Biochemist: A methionine on one of the target's strands sits amid the nanobody's side chains. What are we looking at?

The target, a DUF4286 domain-containing protein from Porphyromonas: MDKYIYNITFHVSKAVSKEVLEYIKTSLIPIWNGYSHWDTPRLMRVHTPQEDVEAFALQYEVKSIDRLSEFNEHTDKALLLLLDAYPQKVMPFSVLMQEEVWDA

The starting nanobody, numbered sequentially rather than by an antibody scheme: QVQLQESGGGLVQAGGSLRLSCAASAALSDLFGVGWYRQAPGKERAAAAAAFTSGNTFAADSVKGRFTISRDNAKNTVYLQMNSLKPEDTAVYYCAALVRGGIWTNYWGQGTQVTVSS

Structure prediction before any mutation:
């Protein structure tokens, strides 16, 4: 069974990073968690050598590839609301990952 | 799938200006945004600037006020105007597109070298 992780990383100006992180927690995530088929996301600070931003990664497990297009519709709406709330301060970058299995 | 082609890099003296172009194979209105990352020698790729379909932009603090991003929707091209260049701006600059409503989220160009001499 294939396991997918949708990851979106937010690069945020340091001056507003606390406010944006709080917005992600209290506004962005509740909008997305309205999906009945999605697990609670993981939210992580990304330790980046880039000194003039902070970075936060939000990851959702996706159990069905058929539902991935619906991710992007809700992600777009939530991203637009975040960008509008913090104009010029946020740069999202997203990637879809698929778990690879190996014998360890 | 989106193909991106950067151009406009080169050698410039400190204090000078360059304009980078990123031509996209898709209409810019079909993209969530187009951004610029840069990678200095021996460093990881860093976020520099972006323009989004909403009209919002981003600029990292190290380039804010010096770099301006703009769009030409008729040419499907995003521009990065770089003014007051410094030696620390020396890097390969990569354009990346975030796809609207799709799962396949970012596409990268091949990069264009910018070298700022002191």
């Amino acid at each position: 069974m294939d396991k997918y992780i949708y990851n979106i990383t937010f690069h945020v100006s340091k001056a507003v990073s606390k406010e944006v992180l709080e917005y992600i927690k209290t506004s962005l995530i509740p909008i997305w968690n309205g999906y009945s088929h999605w697990d609670t996301p993981r939210l992580m600070r990304v330790h980046t050598p880039q000194e003039d931003v902070e970075a936060f990664a939000l990851q959702y497990e996706v159990k069905s590839i058929d539902r991935l297009s619906e991710f992007n519709e809700h992600t777009d709406k939530a991203l637009l609301l975040l960008l509008d709330a913090y104009p010029q301060k946020v740069m999202p970058f997203s990637v879809l990952m698929q778990e690879e299995v190996w014998d360890a | 799938q989106v193909q991106l082609q950067e151009s406009g890099g080169g050698l410039v003296q400190a204090g000078g200006s360059l304009r980078l172009s990123c031509a996209a194979s898709a209409a810019l209105s079909d993209l969530f945004g187009v951004g610029w990352y840069r990678q200095a020698p021996g460093k990881e790729r860093a976020a520099a600037a972006a323009a989004f379909t909403s009209g919002n932009t981003f600029a990292a603090d190290s380039v804010k006020g010096r770099f301006t991003i703009s769009r030409d929707n008729a040419k499907n091209t995003v521009y990065l105007q770089m003014n007051s260049l410094k030696p620390e701006d020396t890097a390969v600059y990569y354009c990346a597109a975030l796809v609207r409503g799709g799962i396949w989220t970012n596409y990268w160009g091949q990069g264009t070298q910018v070298t700022v001499s002191s």

Structural biologist: That is the target's M91. The site also takes in neighbouring strands, loops and a helical face bearing L80 and L83. All structures and outcomes here are model predictions, so experiments might show different effects on binding. Each design is compared with the template, the best so far.

Biochemist: What do the binder mutations F52->V and G102->T do?

Structural biologist: F52, in CDR2, packs against the target's L83, M91 and P92, while G102, in CDR3, grazes N72. The modelled interface deteriorates sharply. No reliable pose emerges. Valine may be too short to bridge helix and strand, though threonine could share the blame.

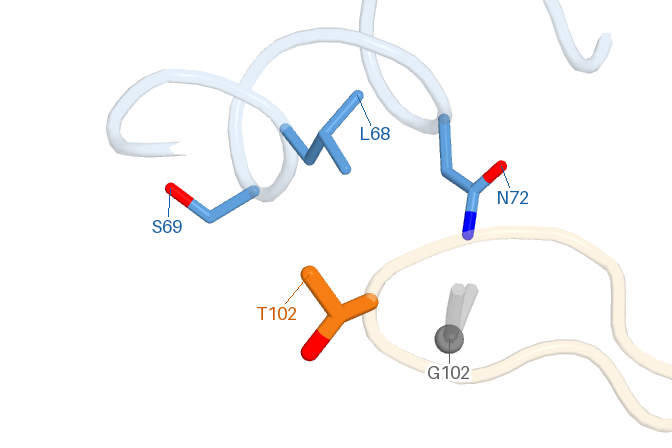
G102->T near the target's L68, S69 and N72, with the old side chain gray, the new one orange and target residues blue. Dashes in these pictures mark polar contacts in a single prediction; the description keeps to bonds found in a majority of the models.

Biochemist: And G101->A with N106->L, both in CDR3?

Structural biologist: G101's backbone hydrogen-bonds to the target's D76, and N106 rests on its F93. The predicted effect is strongly negative. The binding mode becomes uncertain, so contacts cannot tell us which mutation is responsible.

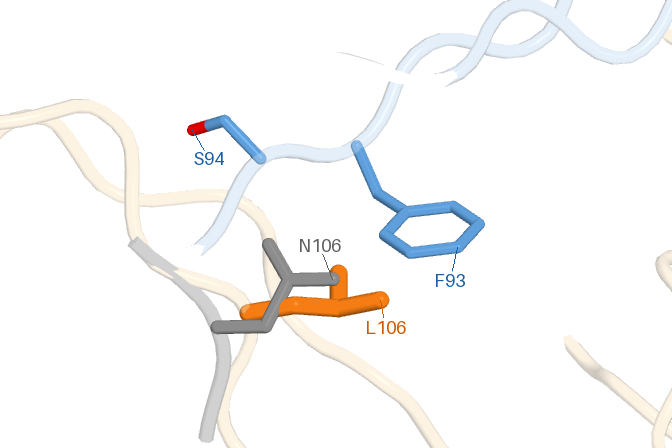
N106->L beside the target's F93 and S94.

Biochemist: What about T57->R alone?

Structural biologist: This CDR2 threonine makes a backbone-to-backbone hydrogen bond with the target's Q88. The modelled interface holds about level. Arginine keeps that bond, which probably explains the tolerance, and the binder's W104 gains contact with the target's N72.

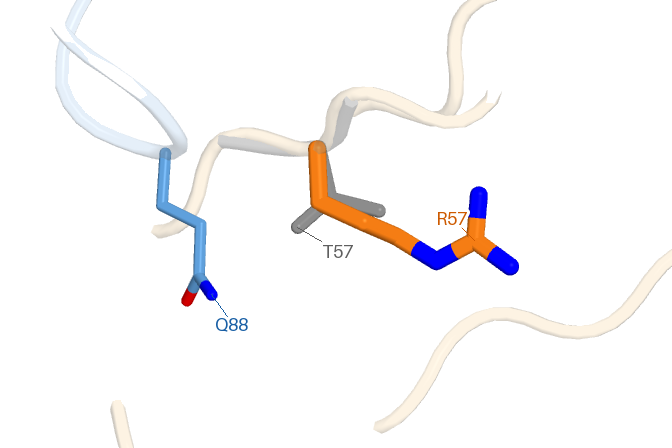
T57->R beside the target's Q88.

Biochemist: Suppose we combine F58->V and L98->F.

Structural biologist: F58, in CDR2, lies across the target's K89, V90 and M91; L98, in CDR3, only brushes P92 and S94. Here the modelled interface deteriorates severely, leaving no dependable pose. Losing the broad ring at 58 is a plausible cause, as is crowding at 98.

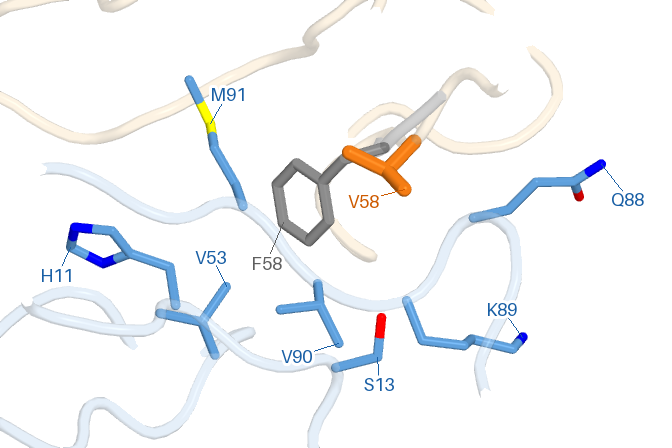
F58->V, overlaid on the template's pose, near the target's K89, V90 and M91.

Biochemist: How does F52->I fare with I103->M?

Structural biologist: F52 bridges the target's L83, M91 and P92, and I103, in CDR3, touches its L68 and L96. The predicted effect is negative. The complex cannot be placed with confidence. Both replacements are hydrophobic, suggesting that shape also matters at one position or both.

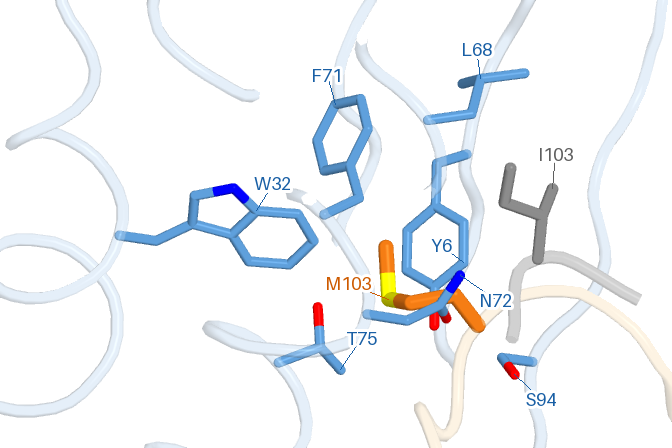
I103->M, overlaid on the template's pose, near the target's Y6, L68 and F71.

Biochemist: And T57->D with L98->M?

Structural biologist: T57 has its backbone bond to the target's Q88, and L98 skims P92 and S94. The predicted effect is roughly neutral. D57 hardly reaches Q88, but M98 packs against P92 and the binder's G101 gains a backbone bond to N72. Gains and losses may cancel.

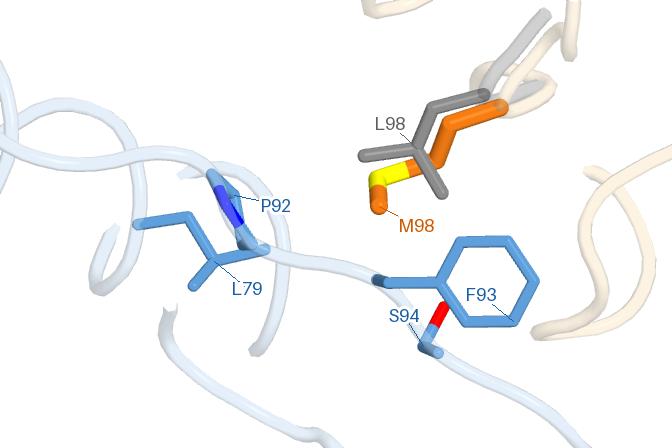
L98->M near the target's P92, F93 and S94.

Biochemist: What happens with F52->L and N56->I?

Structural biologist: Alongside F52's hydrophobic contacts, N56 in CDR2 packs on the target's L83 and hydrogen-bonds to its backbone and to D84. The modelled interface deteriorates greatly, with no trustworthy pose. Isoleucine cannot make those side-chain bonds, and leucine lacks the flat ring; either loss could matter.

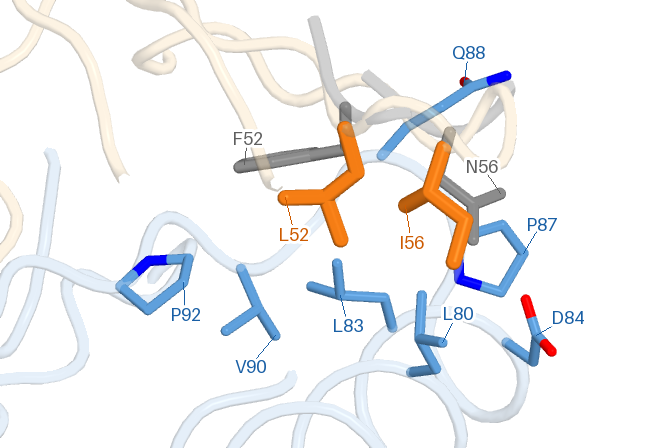
F52->L and N56->I, overlaid on the template's pose, near the target's L83, D84 and P92.

Biochemist: What does G35->S do by itself?

Structural biologist: G35, in CDR1, scarcely touches the target's M91. The modelled interface improves greatly, and this design becomes the template. Serine packs against M91, as the framework's A47 now does too. A small side chain seems to fill a gap beside the methionine.

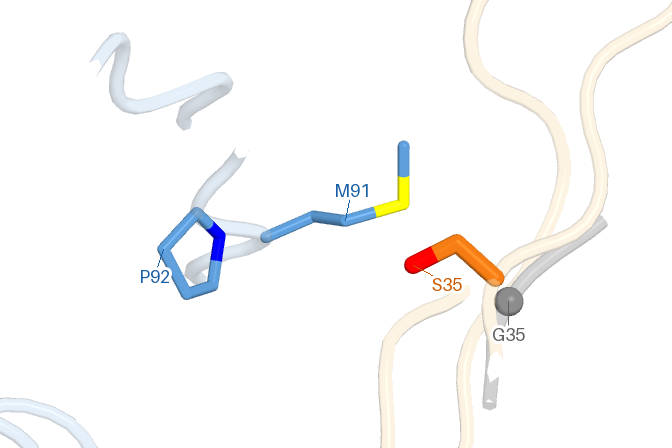
G35->S beside the target's M91 and P92.

Biochemist: Then S35->G with G101->K?

Structural biologist: S35 contacts the target's M91, while G101's backbone bonds to N72 and D76. The predicted effect is heavily negative. Positions 35 and 47 lose their packing on M91, and K101 merely grazes N72, although the binder's D61 gains contact with the target's D52. Undoing the serine probably explains part of the decline.

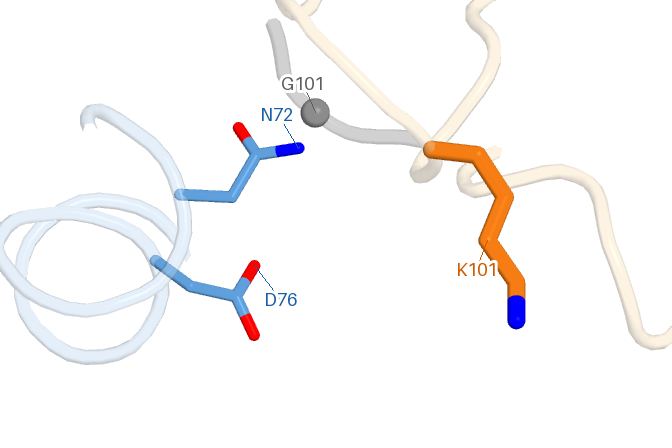
G101->K near the target's N72 and D76.

Biochemist: How about S54->N and N106->G?

Structural biologist: S54, in CDR2, just reaches the target's L80, and N106 rests on F93. The predicted effect is positive, so both join S35 in the template. N54 packs on L80 and hydrogen-bonds to D84. G106 bonds backbone to backbone with S94, and the binder's L98 now packs on F93. Asparagine's reach and glycine's flexibility may both contribute.

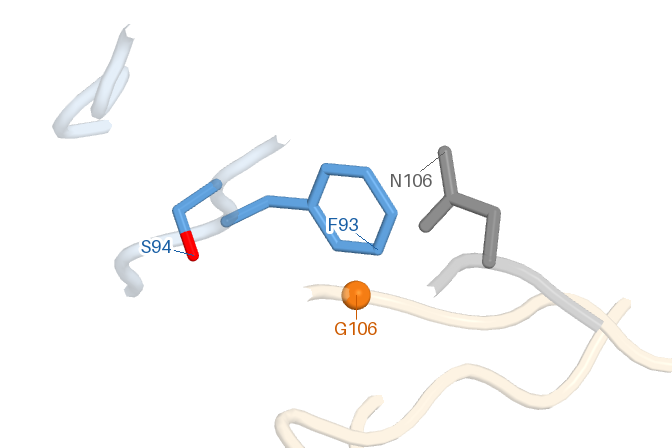
N106->G near the target's F93 and S94, with the old binder overlaid on the new pose.

Biochemist: And A59->I with G102->N?

Structural biologist: Both start on the fringe, A59 near the target's Q88 and G102 near L68, S69 and F71. The modelled interface is essentially unchanged. I59 and T57 gain hydrogen bonds to Q88, while N102 stays peripheral. L98 loses the target's F93 and I103 loses Y6, perhaps offsetting the gain.

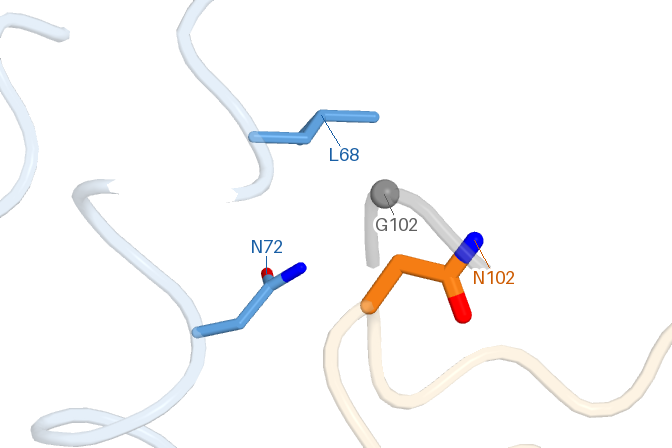
G102->N near the target's L68 and N72, with the old binder overlaid on the new pose.

Biochemist: What of F32->L with A50->F?

Structural biologist: F32, in CDR1, covers the target's L79, L80 and L83; A50, in CDR2, meets M91. The modelled interface deteriorates markedly. L32 keeps only glancing contacts with L80 and P92. F50 packs on M91 and P92, and F58 reaches Q88, but F52 loses M91 and N54 loses L80. The added ring may displace its neighbours while leucine leaves the helix poorly covered.

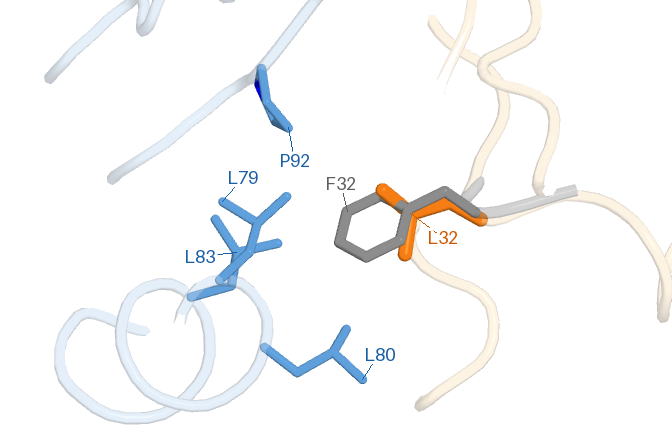
F32->L near the target's L79, L80, L83 and P92.

Biochemist: What does W104->V do in CDR3?

Structural biologist: W104 bonds through its backbone to the target's Y6 and S94, and also hydrogen-bonds to D76. The predicted effect is about neutral. Valine keeps the backbone bonds and packs on L79, though the D76 bond and F52's contact with M91 disappear. The main chain seems to matter more than the ring.

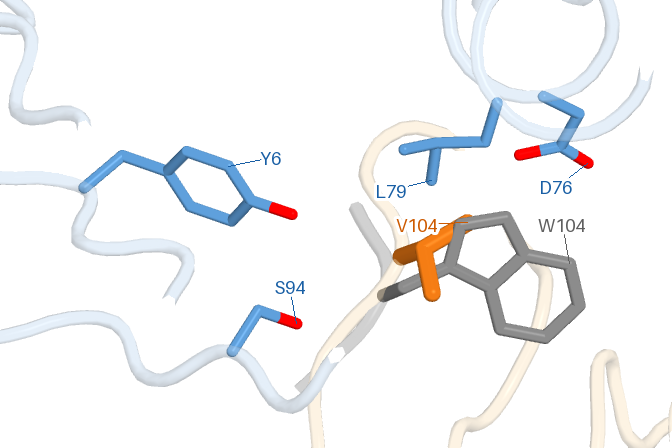
W104->V among the target's Y6, D76, L79 and S94.

Biochemist: And G102->S with I103->G?

Structural biologist: G102 is still peripheral, whereas I103 in this template nestles against the target's Y6, W38 and F71. The modelled interface deteriorates. S102 gains packing on L68, but G103 only skims Y6, L68 and N72. Vacating that aromatic pocket is the likelier cause.

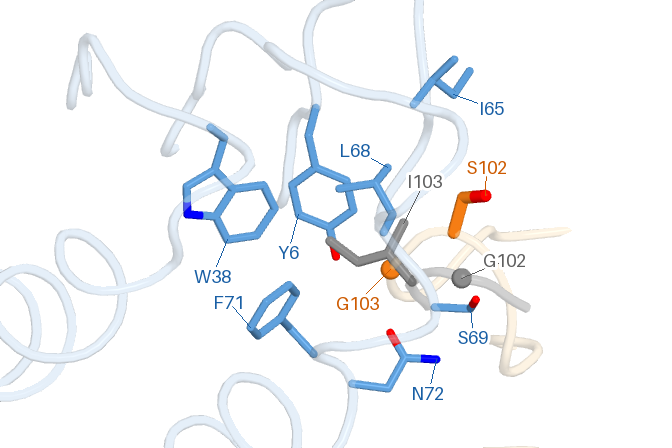
I103->G and G102->S near the target's Y6, W38, L68 and F71.

Biochemist: What about G102->D with G106->R?

Structural biologist: G102 brushes the target's L68, S69 and F71, and G106 has its backbone bond to S94. The predicted effect is strongly negative, and the pose is unresolved. Arginine might obstruct the close approach to the strand, but the aspartate's part cannot be separated.

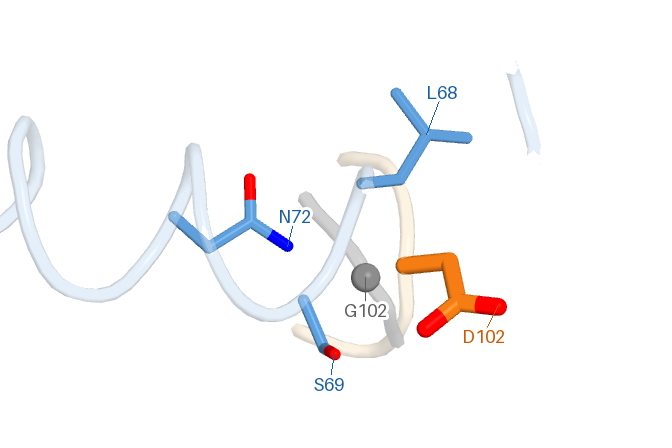
G102->D near the target's L68, S69 and N72.

Biochemist: How do T57->L and F58->M fare?

Structural biologist: T57 bonds to the backbone of the target's Q88, and F58 spans K89, V90 and M91. The modelled interface deteriorates steeply, without a credible pose. Since 57 tolerates arginine and aspartate, suspicion falls mainly on losing the ring at 58.

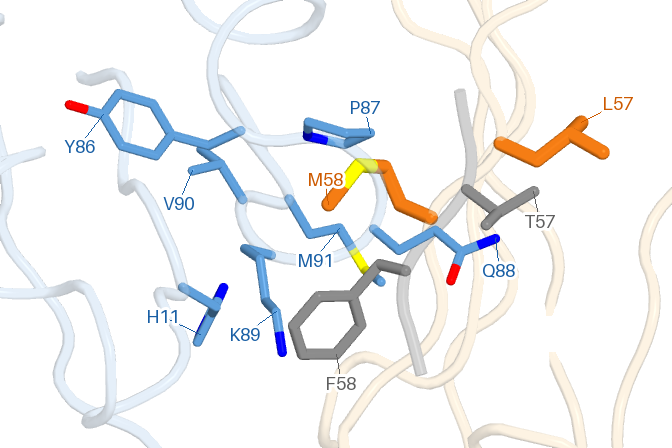
F58->M and T57->L, overlaid on the template's pose, near the target's Q88, K89, V90 and M91.

Biochemist: And G101->D with I103->V?

Structural biologist: G101 now only grazes the target's N72, while I103 sits against Y6, W38 and F71. The modelled interface improves, and both mutations are kept. V103 retains those aromatic partners, D101 brushes L68, and the framework's Y37 gains a hydrogen bond to the target's H11. Valine may fit more comfortably, but the local contacts do not clearly explain the gain.

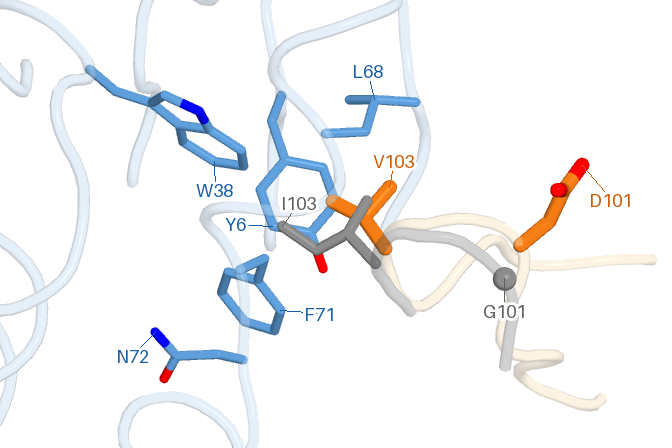
I103->V and G101->D near the target's Y6, W38, L68 and F71.

Biochemist: Which design is best overall?

Structural biologist: That one, carrying G35->S, S54->N, G101->D, I103->V and N106->G. Its modelled interface is confidently placed and greatly improved over the start.

Its sequence: QVQLQESGGGLVQAGGSLRLSCAASAALSDLFGVSWYRQAPGKERAAAAAAFTNGNTFAADSVKGRFTISRDNAKNTVYLQMNSLKPEDTAVYYCAALVRDGVWTGYWGQGTQVTVSS

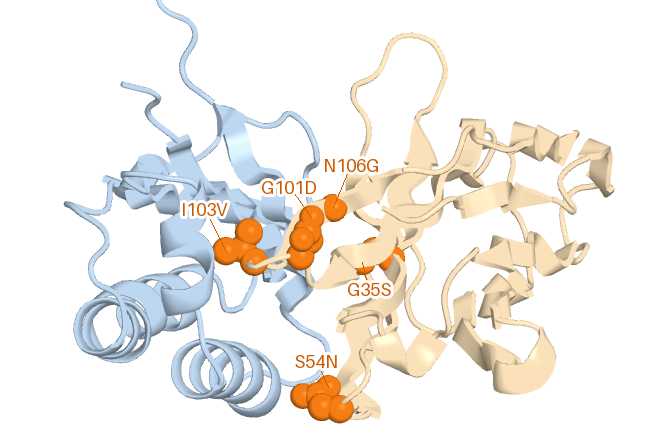
The whole final complex, with the target pale blue, the binder pale orange and side chains differing from the start as orange spheres.

Biochemist: So what does this target want from a binder?

Structural biologist: The predictions favor close packing around the target's M91, with serine at binder position 35, the one gain traced to a single mutation. They favor phenylalanines at 32 and 52 against the helical leucines, and at 58 along the strand. Asparagines at 54 and 56 supply hydrogen bonds to the target's D84.

In CDR3, they favor a branched hydrophobic residue at 103 against the target's Y6, W38 and F71, and backbone bonds from 104 and a glycine at 106 to S94. The binder's R100 also forms a salt bridge with D76 in the final model. Side chains at 57 and 104 look more negotiable.

They argue against replacing those phenylalanines with aliphatic residues, adding bulk at 50 or 106, or emptying position 103. Each of those warnings rests on paired mutations, so the blame on any one position remains an inference.